Nanobody variants against 50S ribosomal protein L22

The target is 50S ribosomal protein L22, with this sequence: MLRYAYKPKSSRNAKAYGYGLRISRKHSQEICRKLRGMRLDKAKKFLEDLLEKRVSLNGKYYTKAAGEILKLLKSAEKNAEAKGLELEKLFVHLSAHRGWTFRRPRRFKLRGQTQRITHIQVVLEER

The starting nanobody, numbered sequentially along its chain, is: DVQLVESGGGSVQAGGSLRLSCAASGKTDGIKYMGWFRQAPGKEREGVAAGDRRDGIMYYADSVKGRFTVSLDNAENTVYLQMNSLKPEDTALYYCAASVNPSDYEEFRRNPDYWGQGTQVTVSS

Predicted structure:
Amino acid sequence: MLRYAYKPKSSRNAKAYGYGLRISRKHSQEICRKLRGMRLDKAKKFLEDLLEKRVSLNGKYYTKAAGEILKLLKSAEKNAEAKGLELEKLFVHLSAHRGWTFRRPRRFKLRGQTQRITHIQVVLEER
Amino acid sequence: DVQLVESGGGSVQAGGSLRLSCAASGKTDGIKYMGWFRQAPGKEREGVAAGDRRDGIMYYADSVKGRFTVSLDNAENTVYLQMNSLKPEDTALYYCAASVNPSDYEEFRRNPDYWGQGTQVTVSS
């Protein structure tokens, strides 16, 4: 059972979890730091703007991480909608964690290649 | 008060590049946004690109995204605009602008506190 790093203060919350994402943990953490505490609508707009290159963060667009995090926010939003939460009052809490490295293929050795695995937790909380 | 001085304008053929600079002097410690606007003949002035000095977010108009890059040098109180893949439609008078503590980028874009005198950019076919 996976535990969320953020513990909501209210039962009016919804969650989503991205397990085993093949994206940079460092890039994901930069985005999570920027989005933490944002309104959901603002957070989605920021990620869309990054993907469309209307904004950049620290000189970068973070395309792979931004895309995956946006998918997770939309998933959490659907969960919030299903719970009857007021979407306009939702605020974002995100964390990105290093995934455990999977066992390397023992056949057809691909030496020097490492898969980067990141887990991302999303909590949307009504305020 | 804040004074803004632009440089780097000129003429270039389509597909070319130019780099604009704008240095701020005076009471610069309070400036949050520095950026670029442009005005083509017969058109209204429009925002081009800007940077937030605190959080490192750079903003771009749709017409220039992917082609122009804004950057900041906070130690020199200077904003730059690298303009690549220039088109004749980019021909305009380019102005540097700055604001102290606007609530967000949209407030900066609508009503900057300080303006430079402008530098001409001309892109020929």

Nothing here is measured in a lab: the structures and the effect of each change are computed predictions.

1. The first variant changes G to Q at position 56 and M to S at position 58, both in CDR2. The old residues make backbone hydrogen bonds, G56 to target N58 and M58 to target S56. Predicted affinity rises, and this becomes the reference. Both bonds persist and Q56 now rests against target N58, while binder I57 loses touch with target V55. The added packing may help, but the two replacements cannot be separated.

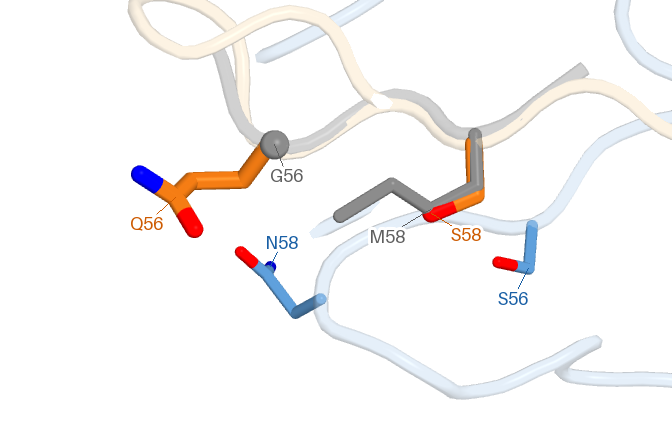
G to Q at position 56 and M to S at position 58 are shown with target S56 and N58, with old side chains gray, new ones orange and target residues blue. In every panel, a dashed line is a polar contact in that particular model; the description keeps to bonds found in a majority of the models.

2. Next come S to T at position 58 and Y to W at position 59. In the reference, S58 bonds to the backbone of target S56, and Y59 lies against V55 on the same target strand. The variant ranks far lower, with no reliable binding mode. The bulkier indole may fit poorly, or the branched threonine may crowd its surroundings; either could be responsible.

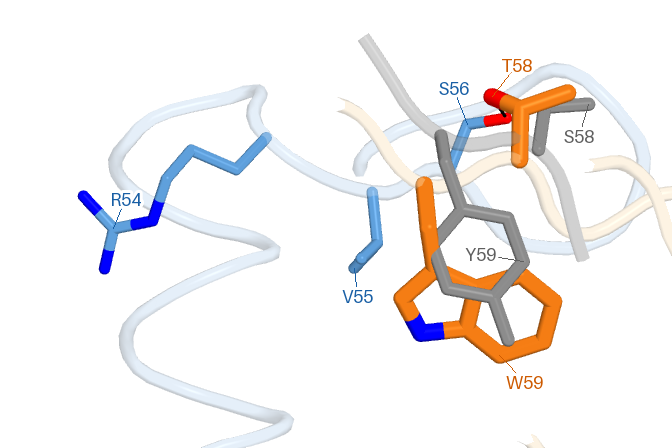
S to T at position 58 and Y to W at position 59, with target R54, V55 and S56.

3. Y to L at position 59 replaces the ring that contacts target V55. Predicted affinity falls sharply, and the nanobody cannot be placed with confidence. Hydrophobicity alone seems insufficient here, perhaps because leucine lacks tyrosine's flat face.

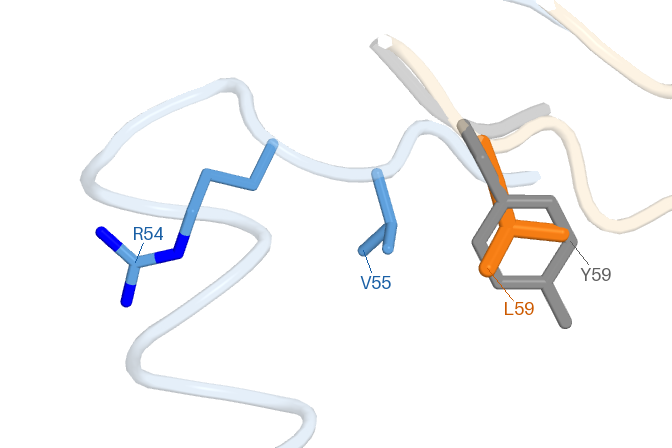
Y to L at position 59, with target R54 and V55.

4. I to F at position 57 alters the CDR2 side chain that sits against target K34 and F46, both helical residues. This variant ranks far below the reference and yields no dependable complex. An aromatic partner for F46 is chemically plausible, but the ring probably needs more room than the site offers.

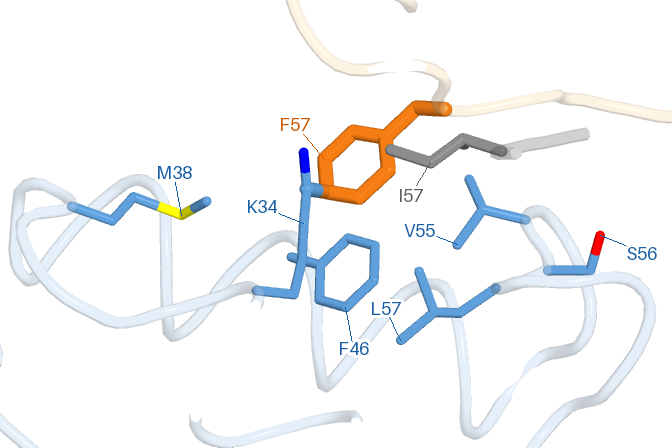
I to F at position 57, with target K34, M38, F46, V55, S56 and L57.

5. D to N at position 55 removes a negative charge from CDR2. The aspartate forms a salt bridge with target K34 in the starting design, but in the reference it only grazes target K34 and L57. The ranking is essentially unchanged, so D55 stays. The asparagine just brushes target L57, and the charge appears to contribute little in this background.

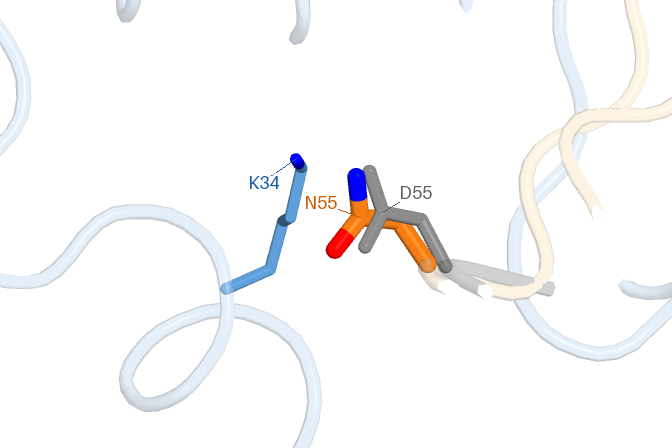
D to N at position 55, with target K34.

6. With I to H at position 57, an imidazole takes the place of the aliphatic group against target K34 and F46. Predicted affinity falls steeply, and no convincing arrangement emerges. A flat, polar ring is probably a poor match in both shape and chemistry for this nonpolar contact.

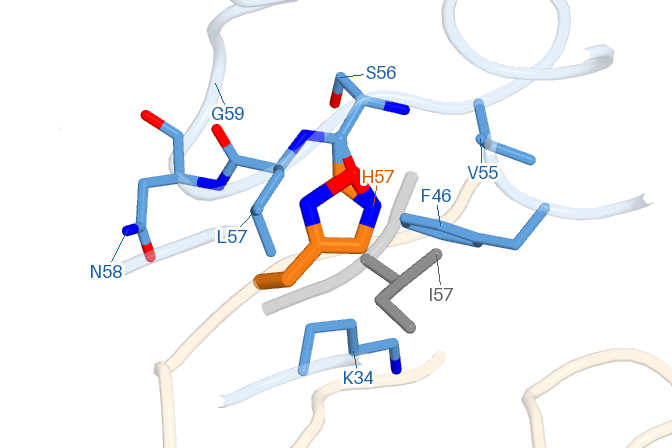
I to H at position 57, with target K34, F46 and V55 through G59.

7. This variant pairs I to L at position 57 with S to T at position 58. The isoleucine contacts target K34 and F46, and the serine bonds to the backbone of target S56. The pair ranks far lower, leaving the binding geometry uncertain. Leucine has isoleucine's volume but branches farther from the backbone, so shape may matter. However, T58 is also present in variant 2 and could contribute to both losses.

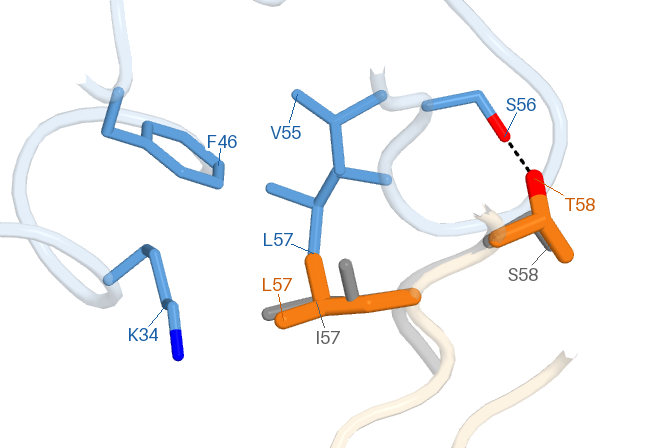
I to L at position 57 and S to T at position 58, with target K34, F46, V55, S56 and L57.

8. Here the replacements are Q to N at position 56 and V to K at position 100, in CDR3. Q56 has a backbone bond and packing contact with target N58, while V100 has no consistent contact with the target. The variant ranks higher, and both replacements pass into the new reference. The shorter amide keeps the old interactions and adds another hydrogen bond to target N58. K100 makes no lasting contact either, but an indirect contribution cannot be excluded.

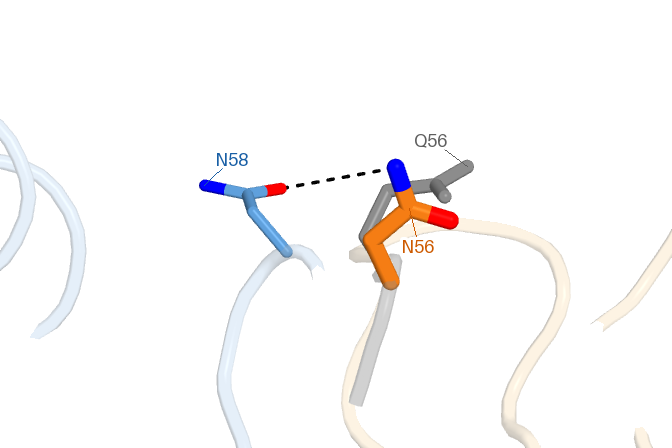
Q to N at position 56, with target N58.

9. I to F at position 57 is combined with S to V at position 58, changing the contact with target K34 and F46 and the residue bonded to target S56. There is a large fall in predicted affinity, and the model finds no trustworthy placement. Phenylalanine alone has that effect in variant 4, so little can be inferred about valine at 58.

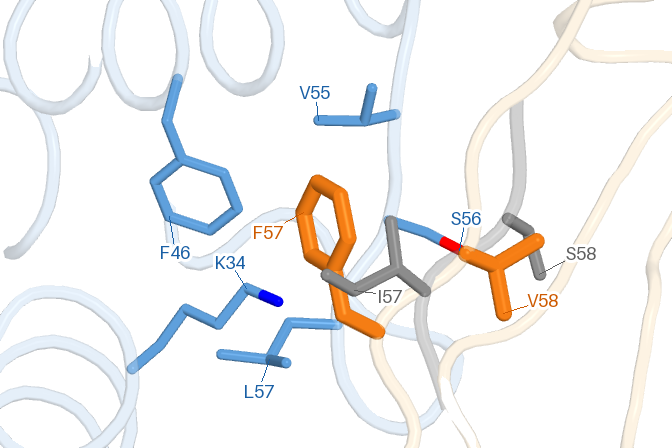
I to F at position 57 and S to V at position 58, with target K34, F46, V55, S56 and L57.

10. The same two sites, I57 against target K34 and F46 and S58 along the backbone of target S56, now receive I to N at position 57 and S to H at position 58. The result ranks far beneath the reference, without a well-defined complex. A polar amide would be a poor partner for F46, though the histidine may share the blame.

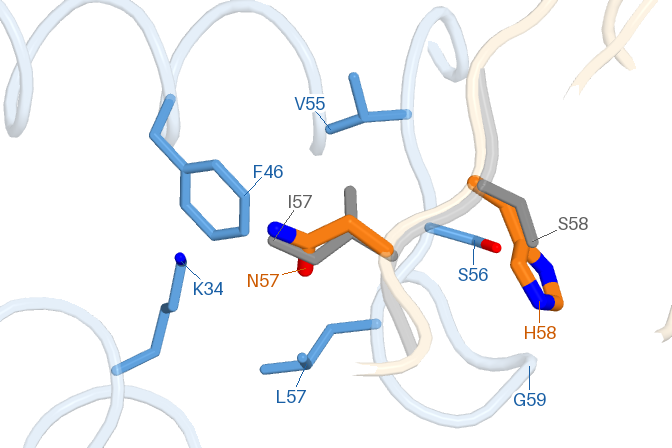
I to N at position 57 and S to H at position 58, overlaid on the reference pose with target K34, F46, V55, S56, L57 and G59.

11. N to G at position 56 removes the side chain that packs and hydrogen bonds with target N58. Predicted affinity holds about level, and the reference keeps N56. Glycine retains only the backbone bond, which apparently suffices. That cautions against crediting the gain in variant 8 to the extra hydrogen bond.

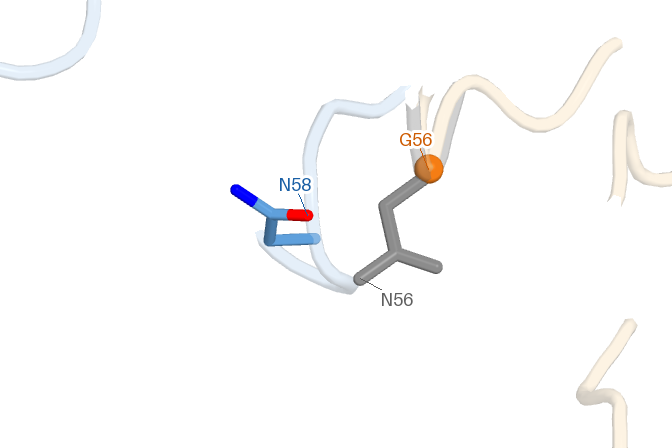
N to G at position 56, with target N58.

12. This variant makes N to S at position 56, beside target N58, and Y to M at position 59, where the ring covers target V55. It ranks far lower. Binder S56 reproduces the asparagine's contacts, but M59 only skims target R54 and V55, and binder I57 picks up target L57. Since position 56 tolerates even glycine, losing the tyrosine is the likelier cause, although methionine is not tested alone.

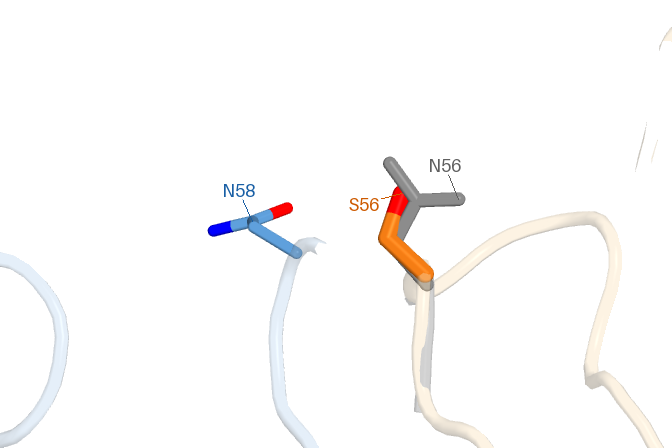
N to S at position 56, with target N58.

13. D to I at position 55 comes with I to Q at position 57. In the current reference, D55 forms a salt bridge with target K34, and I57 lies against target K34 and F46. Predicted affinity falls a long way, with no credible docking. The pair removes a charge partner and makes a hydrophobic contact polar. The neutral result in variant 5 points more toward Q57, but isoleucine at 55 could carry its own cost.

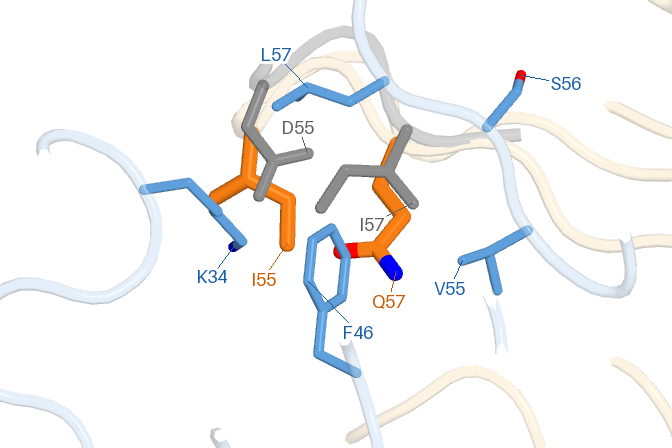
D to I at position 55 and I to Q at position 57, overlaid on the reference pose with target K34, F46, V55, S56 and L57.

14. Y to S at position 59 reduces the side chain on target V55 to a small alcohol. The variant ranks lower. S59 makes only marginal contact with target R54 and V55, framework K65 loses its hydrogen bond to the backbone of target E52, and binder I57 gains contact with target L57. This suggests the tyrosine helps seat the neighbouring residues too. The contacts do not explain why serine costs less than leucine.

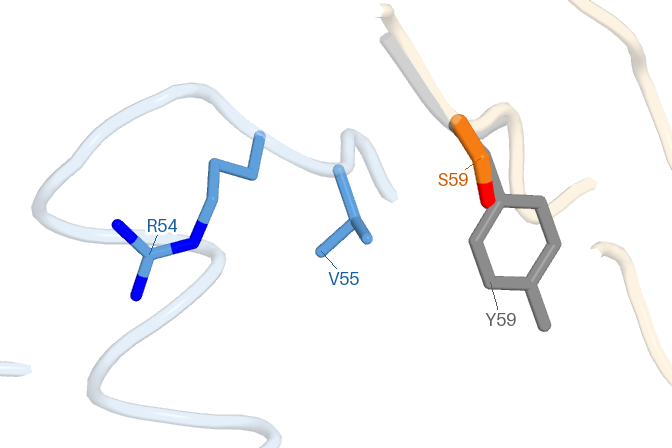
Y to S at position 59, with target R54 and V55.

15. I to V at position 57 trims one carbon from the side chain touching target K34 and F46. Predicted affinity rises, and the variant becomes the reference. V57 keeps the contact with F46 and gives up the one with K34. Like isoleucine, valine is nonpolar and branched at the beta carbon, which favors an extended backbone, and its smaller size may ease the fit.

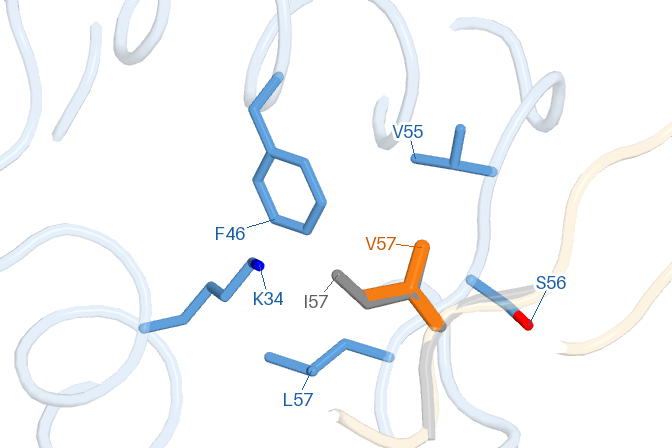
I to V at position 57, with target K34, F46, V55, S56 and L57.

Variant 15 is the best design overall, ranking far above the start with a confidently predicted interface. It carries N56, V57, S58 and K100, and its sequence is: DVQLVESGGGSVQAGGSLRLSCAASGKTDGIKYMGWFRQAPGKEREGVAAGDRRDNVSYYADSVKGRFTVSLDNAENTVYLQMNSLKPEDTALYYCAASKNPSDYEEFRRNPDYWGQGTQVTVSS

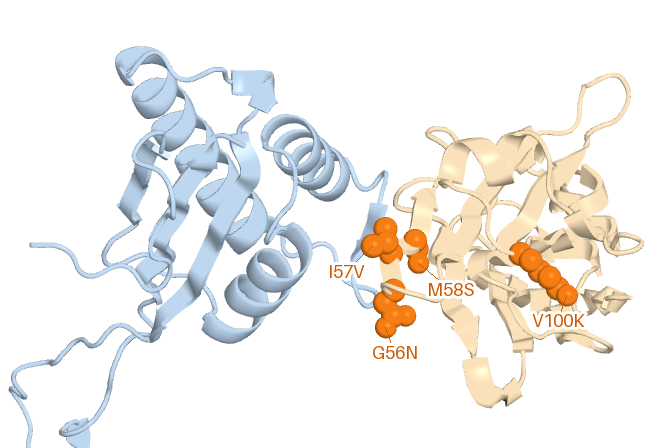
The whole final complex, with the target pale blue, the binder pale orange and the side chains that differ from the start as orange spheres.

The predictions favor a binder that lays CDR2 and the adjoining framework along the target's strand around V55. Backbone hydrogen bonds join binder N56 to target N58, binder S58 to target S56, and binder Y60 to target R54. On either side, binder D55 forms a salt bridge with target K34 and binder K65 with target E52. The charge at 55 looks dispensable in the one background where it is tested alone, and position 65, which also lies near the like-charged target R54, is never varied.

The clearest side-chain preferences are a small, beta-branched hydrophobe at 57 against target F46, preferably valine, and tyrosine at 59 against target V55. Position 56 is permissive, with asparagine and glycine ranking alike. Serine suits 58, where threonine, valine and histidine appear only alongside other suspect replacements. The predictions argue against rings at 57, probably against polar side chains there too, and against giving up the tyrosine at 59.